Side-chain changes in an antibody Fv directed at a Xylariales MIT domain-containing protein

The target was an MIT domain-containing protein from Xylariales: MPLSSKATLSAALAKARTAVQLDQAQYHDGAKAYYVEVVGMLARVISRASHEKDVKKLEDIRRAYTDRIQQLDALSAGA

The starting Fv, numbered sequentially along each chain, was: VH: QVQLVQSGAEVKKPGASVKVSCKAFGYTFTNYYIHWVRQAPGQGLEWVGWISTYSGKTNYAQKFQGRVTMTRDTSISTAYMELSRLRSDDTAVYYCARAILTPVGIDIWGQGTMVTVSS VL: DIQMTQSPSSVSASVGDRVTIACRASESVLEFLNWYQQRPGKAPQLLIYAADSLASGVPSRFSGSGSGTDFTLTINSLQPEDFATYYCQQGFDSPFTFGGGTKLEIK

Backbone model:
């Protein structure tokens, strides 16, 4: 396994911080790219999680980023 | 200037409802969640819930489920929290605050709205 | 619900002191831990997010550390404006609960 689940989660959170900072700066294309990467990394962590409670919490977080990606897509489609 | 401006203080009788408004200035309202947090006099902070200003989806602390309703009007960049069946222990300052997404916390708070519930 | 416990509930200190405030979660919140400062009569203000990241405009004398269940806020070289109440909040699982607060008073 290239990264442990803990290491993958930590890397995902660092990228999420960057995504959110770009989003707040209204650099939406850059923010979206990082959110997409985070969602993929979280999916890997979730697939390896052993506890249903942890899965649900991480899924809720991943869904928030997925919803934001869709929101950003809707804004650019209106152009 | 980024800010949230809340409606004025309210005095209510037990059993009544209160609706607090929170108007956003200086940023794109639909890019941020609005959280509501209350603080009873001399007490700590208590999370009430959030609303997605984009979709209108809500998430309430179980303690308030069934008594709280959060809404927003995107045309005037305003969020609302309505609390029904008020009782004396609902006396508190109610704050609205914006947040973008985890891991970033709530970064901008309104000035608070005092709601006093007394017979 | 995830319970957040702060200690101490109050601390008395002098200008120039170093102060450490603890926050403990009843279950892991990973790194999703925020710290807020509330001055008397004012709304809270974000100090620290993601356990150790300073919010915009926050002086470097503030620092945060920890992960999982145990977190610490440290204030180096206390200033007069730092006498306030400090709250932690977990941002991992709804409801996004706060700690009970730590009141920092001038000695």
């Amino acid at each position: 396994m290239p990264l442990s689940s803990k290491a993958t989660l930590s890397a995902a959170l660092a990228k999420a911080r960057t995504a959110v900072q770009l989003d707040q700066a209204q650099y939406h294309d850059g923010a979206k790219a990082y959110y997409v990467e985070v969602v993929g990394m979280l999916a890997r962590v979730i697939s390896r999680a052993s506890h249903e409670k942890d899965v649900k919490k991480l899924e809720d977080i991943r869904r928030a980023y997925t919803d934001r990606i869709q929101q950003l897509d809707a804004l650019s489609a209106g152009a | 200037q980024v800010q949230l401006v809340q409606s004025g203080a309210e005095v209510k009788k037990p059993g009544a409802s209160v609706k607090v408004s929170c108007k956003a200035f200086g940023y794109t309202f639909t890019n941020y969640y609005i959280h509501w947090v209350r603080q009873a006099p001399g007490q700590g902070l208590e999370w009430v819930g959030w609303i997605s200003t984009y979709s209108g989806k809500t998430n309430y602390a179980q303690k308030f489920q069934g008594r709280v309703t959060m809404t927003r009007d995107t045309s005037i960049s305003t969020a609302y929290m309505e609390l029904s069946r008020l009782r004396s222990d609902d006396t508190a300052v109610y704050y609205c605050a914006r947040a973008i997404l985890t891991p970033v916390g709530i970064d901008i708070w309104g000035q608070g709205t005092m709601v006093t519930v007394s017979s | 619900d995830i319970q957040m416990t702060q200690s101490p509930s109050s601390v008395s200190a002098s200008v120039g002191d170093r102060v450490t405030i603890a926050c403990r979660a009843s279950e892991s919140v990973l790194e999703f831990l925020n710290w807020y400062q509330q001055r008397p009569g004012k709304a809270p203000q974000l100090l620290i997010y993601a356990a150790d990241s300073l919010a915009s405009g926050v002086p470097s004398r503030f620092s945060g550390s920890g992960s999982g269940t145990d977190f610490t806020l440290t204030i180096n070289s206390l200033q007069p404006e730092d006498f306030a109440t400090y709250y932690c909040q977990q941002g991992f699982d709804s409801p996004f609960t706060f700690g009970g607060g730590t009141k920092l008073e001038i000695k």

All structures and binding effects described here were computed rather than measured.

1. The first candidate combined heavy-chain Y33N with light-chain F92M. Tyr33 had only grazed target Ala64, whereas Phe92 had rested against target Lys57 and Ile61. Carrying both changes, the Fv was predicted to be a far weaker binder than the starting design, which remained the baseline. No reliable binding arrangement emerged. Losing aromatic packing was a plausible cause, although neither change could be singled out.

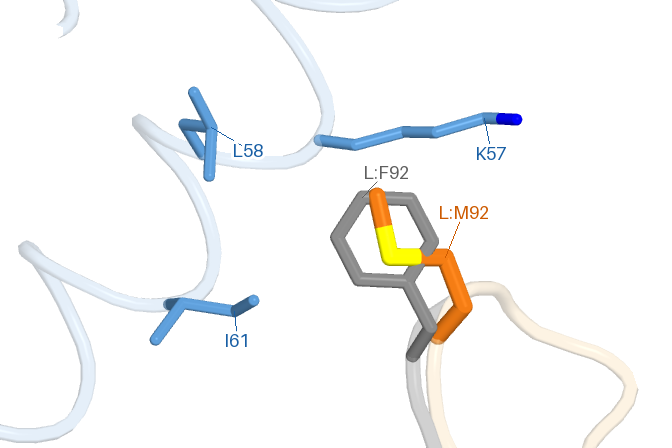
Light-chain F92M, overlaid on the earlier design's pose, with the old side chain in gray, the new one in orange and target Lys57, Leu58 and Ile61 in blue. Only one of the repeated predictions is pictured each time, with dashes for its possible hydrogen bonds; the description keeps to bonds found in a majority of the models.

2. Heavy-chain I100R and D107N both lay in CDR-H3, where Ile100 had contacted target Val20, Asp23 and Gln24, and Asp107 had brushed target Gln24. Against the target, this form was predicted to perform far worse than the baseline. Its placement was uncertain. Arginine may have been hard to accommodate beside a valine despite the nearby aspartate, but its effect was not separated from that of D107N.

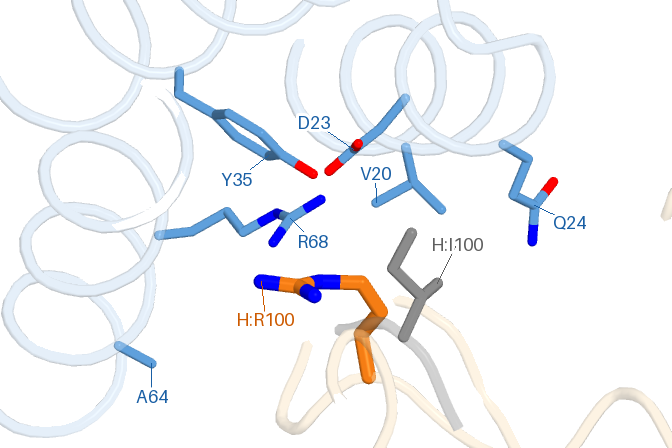
Heavy-chain I100R with target Val20, Asp23, Gln24 and Arg68.

3. Heavy-chain V104W enlarged a CDR-H3 residue that had lain against target Val20. On evaluation, the candidate was predicted to bind more weakly than the baseline. Tryptophan reached target Leu13 and Tyr65, hydrogen-bonding to the latter, but the Fv shifted. Heavy-chain Asn31 and Thr102 lost their respective hydrogen bonds to target Arg68 and Tyr65, and heavy-chain Pro103 left target Ala16. The bulky ring apparently displaced more than it contributed.

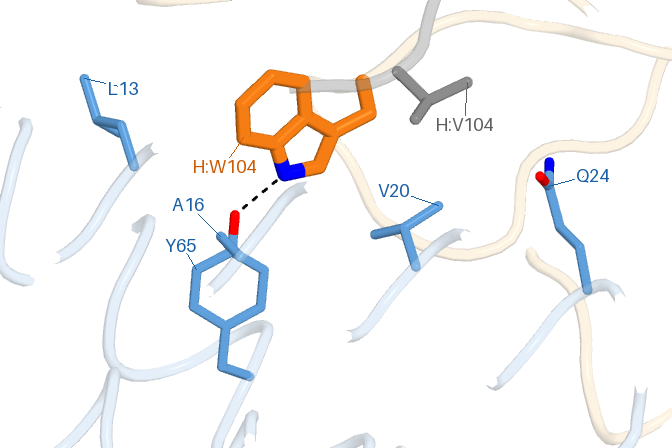
Heavy-chain V104W among target Leu13, Ala16, Val20 and Tyr65.

4. Light-chain D52N and S53G altered two CDR-L2 partners of target Arg17, which had formed a salt bridge with Asp52 and a hydrogen bond with Ser53. The prediction for this variant was that it bound the target less well than the baseline. Asn52 hydrogen-bonded to the arginine, and Gly53 scarcely reached it. Together, the changes probably loosened the hold on this residue without adding anything in exchange.

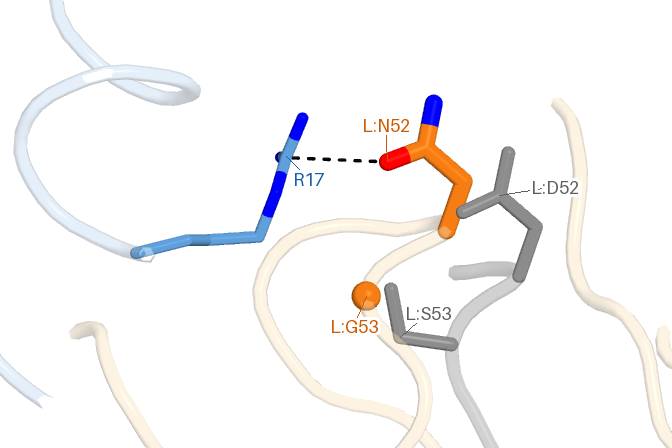
Light-chain D52N and S53G beside target Arg17.

5. Heavy-chain T102W replaced a CDR-H3 threonine that had made a backbone hydrogen bond with target Tyr65. The computed affinity conferred by the change trailed that of the baseline. The bond survived, and tryptophan added packing against target Leu13, Ile61 and Tyr65, so the contacts did not explain the decline.

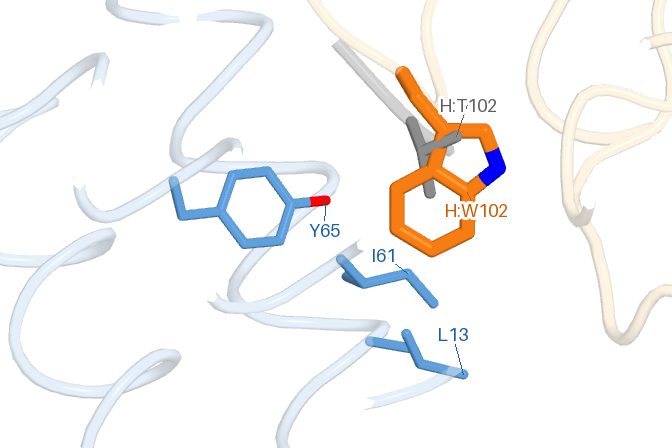
Heavy-chain T102W with target Leu13, Ile61 and Tyr65.

6. Light-chain Y49L changed a framework tyrosine that had leaned against target Arg17. When it was modeled, the complex was greatly destabilized relative to the baseline. The Fv could not be placed with confidence. A flat aromatic ring can support an arginine side chain in a way that branched leucine probably could not reproduce.

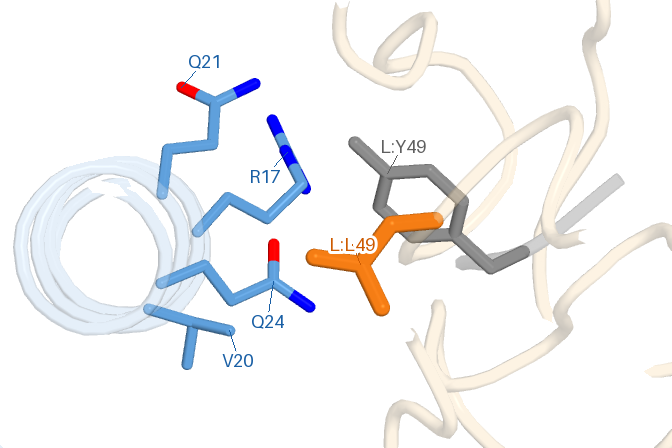
Light-chain Y49L near target Arg17, Val20, Gln21 and Gln24.

7. Light-chain S53D and F92E introduced acids where Ser53 had hydrogen-bonded to target Arg17 and Phe92 had covered target Lys57 and Ile61. Carrying this pair, the Fv was expected to be a much weaker binder than the baseline. No dependable structure resulted. Although both sites faced basic residues, glutamate may have been a poor substitute for a ring lying on nonpolar atoms; the share due to each change was unknown.

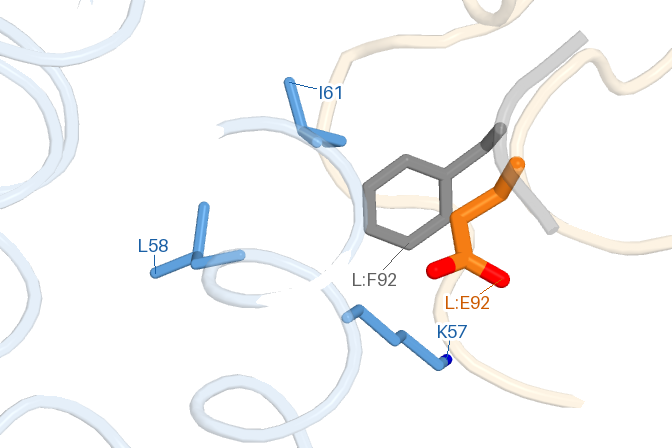
Light-chain F92E with target Lys57, Leu58 and Ile61.

8. Heavy-chain Y32R replaced a CDR-H1 tyrosine in marginal contact with target Gln24. Against the target, the Y32R form performed far worse than the baseline in the predictions. It yielded no trustworthy pose, and so slight a contact could hardly account for the loss. The ring may have supported the neighboring loops, or the new charge may have been repelled by target Arg68.

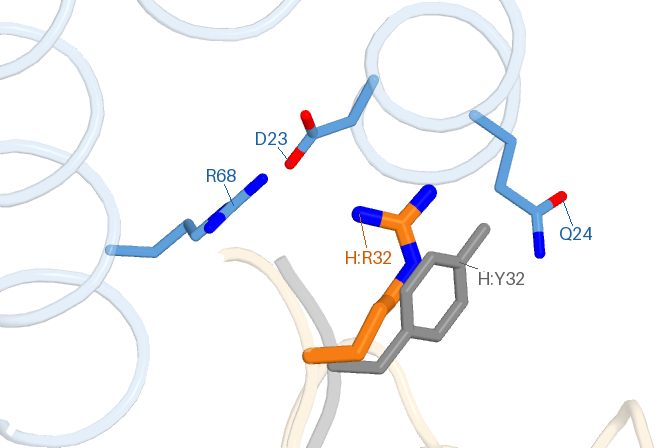
Heavy-chain Y32R near target Asp23, Gln24 and Arg68.

9. Heavy-chain D107H was paired with light-chain S53R. Asp107 had lightly touched target Gln24, and Ser53 had hydrogen-bonded to target Arg17. Once evaluated, this candidate was expected to bind more weakly than the baseline. His107 made no lasting contact, while Arg53 hydrogen-bonded to target Gln21 but lay against the like-charged Arg17. The Fv moved, gaining contacts such as heavy-chain Asn31 with target Leu75, while heavy-chain Tyr54 and Ile100 parted from target Gln71 and Val20, respectively. Repulsion and displacement may both have contributed.

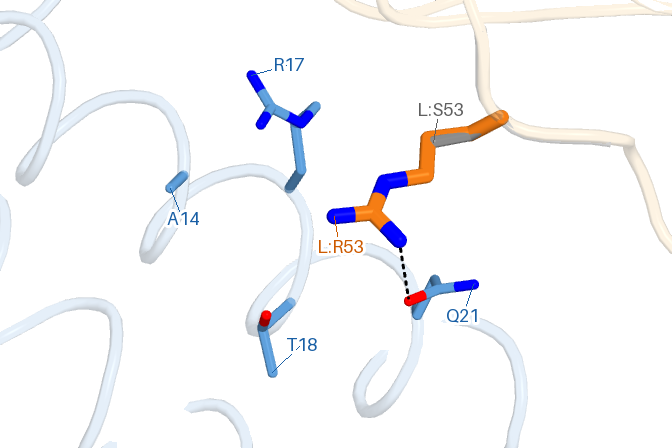
Light-chain S53R with target Ala14, Arg17, Thr18 and Gln21, the earlier binder being overlaid on the new pose.

10. Light-chain L30G removed a CDR-L1 side chain that had met target Leu9. The predicted affinity with this change fell far short of the baseline's. No convincing complex was obtained. Glycine presumably gave up the hydrophobic contact between the two leucines and may also have made the loop more flexible.

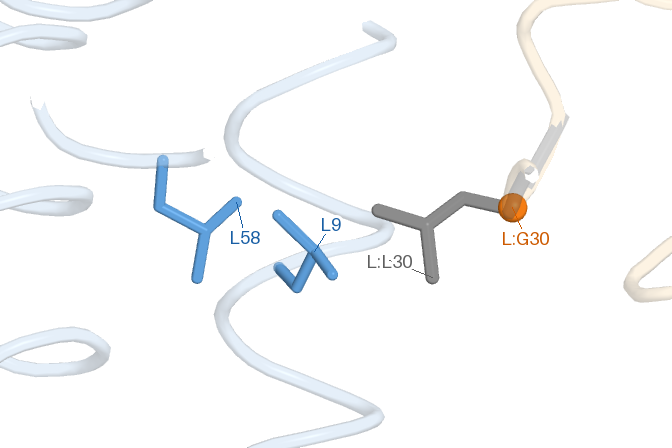
Light-chain L30G, overlaid on the earlier design's pose, with target Leu9 and Leu58.

11. Heavy-chain I100S put a small polar residue where isoleucine had packed against target Val20, Asp23 and Gln24. When I100S was modeled, the complex was less stable than the baseline. Serine kept no consistent contact, and the pose changed. Despite new contacts elsewhere, heavy-chain Leu101 lost target Tyr35, Ala64 and Tyr65, suggesting that nonpolar bulk at position 100 helped to seat its neighbor.

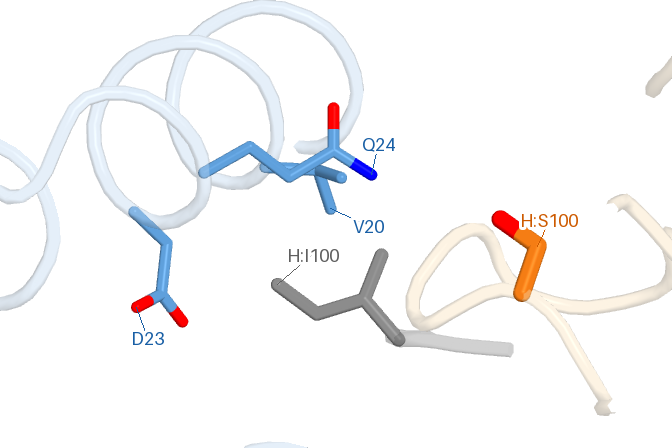
Heavy-chain I100S with target Val20, Asp23 and Gln24.

12. Heavy-chain I100F put an aromatic ring in place of the same isoleucine, facing target Val20, Asp23 and Gln24. Carrying I100F, the Fv was predicted to be a stronger binder than the baseline, and it became the new baseline. Phenylalanine retained those contacts and also reached target Arg68. A large, uncharged side chain seemed to fill this site best, consistent with the serine and arginine candidates.

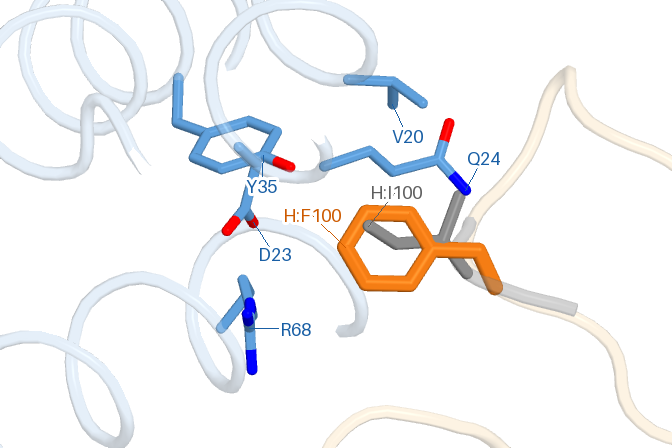
Heavy-chain I100F among target Val20, Asp23, Gln24, Tyr35 and Arg68.

13. Light-chain A50V, added to the I100F design, changed a CDR-L2 alanine that had made a backbone hydrogen bond with target Arg17. Against the target, this form was computed to perform far worse than the baseline. Valine lost that bond and merely skimmed target Leu13. As the Fv shifted, heavy-chain Thr30 lost its backbone hydrogen bond with target Gln71, and heavy-chain Phe100 left target Arg68. The branched side chain probably lacked room.

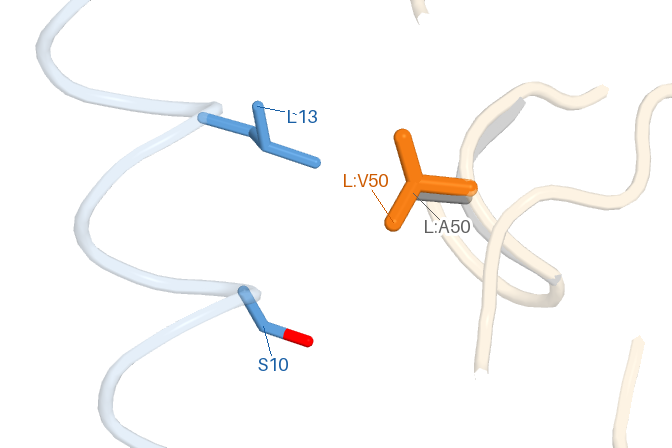
Light-chain A50V with target Ser10 and Leu13, the earlier binder being overlaid on the new pose.

14. Heavy-chain L101F replaced the CDR-H3 leucine lodged among target Tyr35, Tyr65 and Arg68. On evaluation, the candidate was predicted to bind much more weakly than the baseline. Phenylalanine kept these partners and added target Ala64, leaving the result unexplained by contacts. The site may have suited the shape of leucine better than a rigid ring.

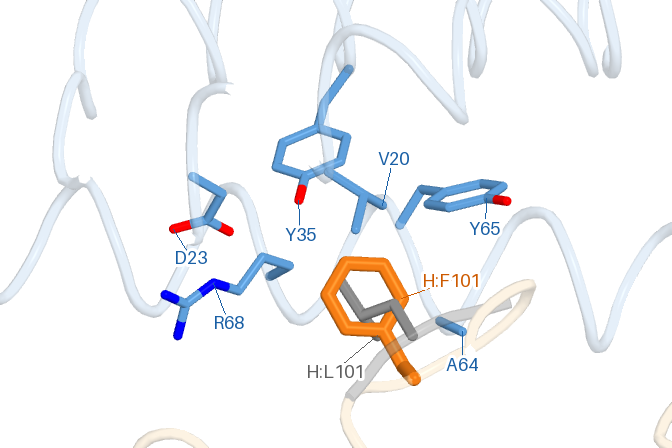
Heavy-chain L101F among target Tyr35, Ala64, Tyr65 and Arg68.

15. Light-chain D52S and S53Y replaced the residues that had held target Arg17 by a salt bridge and a hydrogen bond, respectively. The prediction for this variant was that it bound the target better than the baseline, and both changes were carried forward with I100F. Ser52 had no persistent contact, while Tyr53 lay against target Ala14 and Arg17. The pose adjusted, bringing heavy-chain Thr102 onto target Ile61 and light-chain Leu30 onto target Met1 and Asp54. Light-chain Glu27 and Glu31 lost their respective salt bridges to target Lys57 and Arg17, and heavy-chain Thr30 lost its bond to target Gln71. Broader packing apparently outweighed these polar losses, although neither change was tested alone.

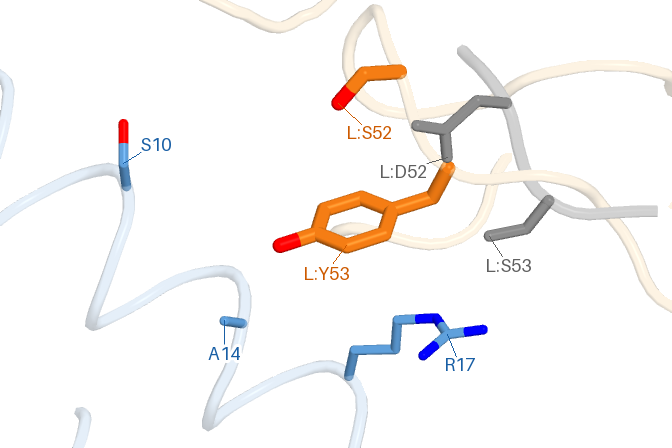
Light-chain D52S and S53Y with target Ser10, Ala14 and Arg17.

16. Light-chain F92N changed the CDR-L3 phenylalanine, which now rested on target Lys53, Asp54 and Lys57. The computed affinity conferred by F92N lay far below that of the new baseline. Asparagine retained only Lys57, and light-chain Leu30 lost target Met1 and Leu9. The small amide probably could not replace the ring's broad packing surface.

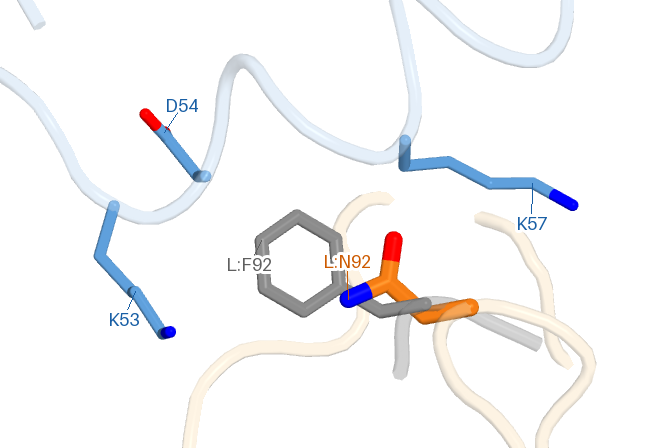
Light-chain F92N with target Lys53, Asp54 and Lys57.

17. Light-chain Y49R was combined with light-chain F92N. Tyr49 had both packed against and hydrogen-bonded to target Arg17, while Phe92 had contacted target Lys53, Asp54 and Lys57. When the pair was modeled, the complex was strongly destabilized relative to the baseline. No reliable pose was found. Arg49 may have repelled target Arg17, but F92N alone had already produced a large predicted loss, so the role of Y49R was unresolved.

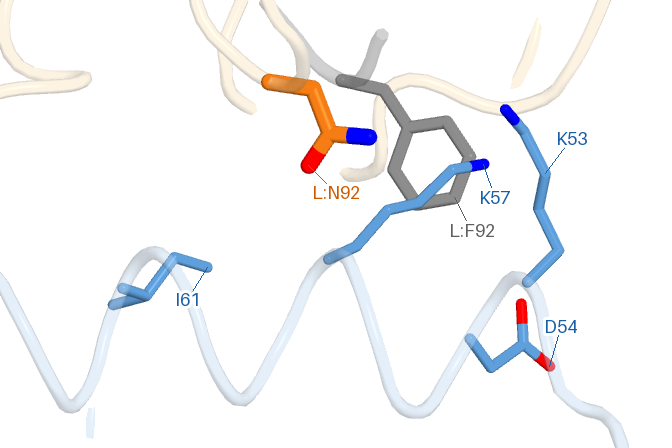
Light-chain F92N with target Lys53, Asp54, Lys57 and Ile61.

The best design overall was candidate 15, carrying heavy-chain I100F and light-chain D52S and S53Y. It was predicted to bind far better than the starting Fv, and its interface was modeled with confidence.

Its sequence was: VH: QVQLVQSGAEVKKPGASVKVSCKAFGYTFTNYYIHWVRQAPGQGLEWVGWISTYSGKTNYAQKFQGRVTMTRDTSISTAYMELSRLRSDDTAVYYCARAFLTPVGIDIWGQGTMVTVSS VL: DIQMTQSPSSVSASVGDRVTIACRASESVLEFLNWYQQRPGKAPQLLIYAASYLASGVPSRFSGSGSGTDFTLTINSLQPEDFATYYCQQGFDSPFTFGGGTKLEIK

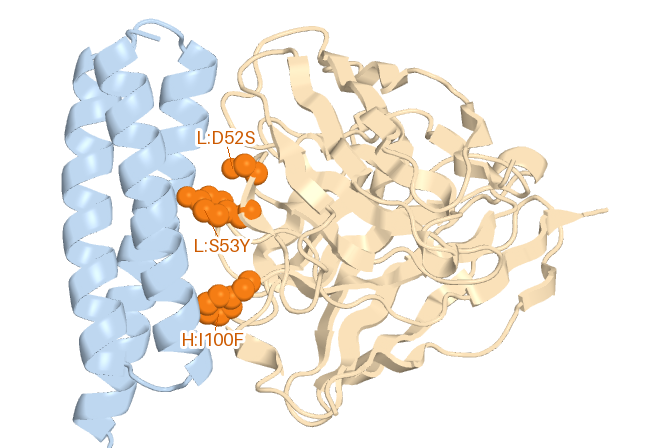
The whole final complex, with the target in pale blue, the binder in pale orange and the side chains that differ from the start as orange spheres.

For this target, the predictions favored closely fitted packing by CDR-H3 and the light-chain loops. Heavy-chain position 100 preferred a large nonpolar residue, with phenylalanine against target Val20, Asp23 and Gln24. Its neighbors did best unenlarged: heavy-chain Leu101 among target Tyr35, Tyr65 and Arg68, heavy-chain Thr102 with its backbone bond to target Tyr65, and valine at heavy-chain position 104.

Around target Arg17, the predictions favored light-chain tyrosines at 49 and 53, the latter accompanied by Ser52, and a small alanine at 50. They also favored a hydrophobic light-chain Leu30 against target Leu9, an aromatic light-chain Phe92 across target Lys53, Asp54 and Lys57, and retention of heavy-chain Tyr32, which hydrogen-bonded to target Gln24 in the final model. They argued against trading these packing residues for small or charged ones, placing positive charge beside target Arg17, and adding bulk merely because it made more contacts.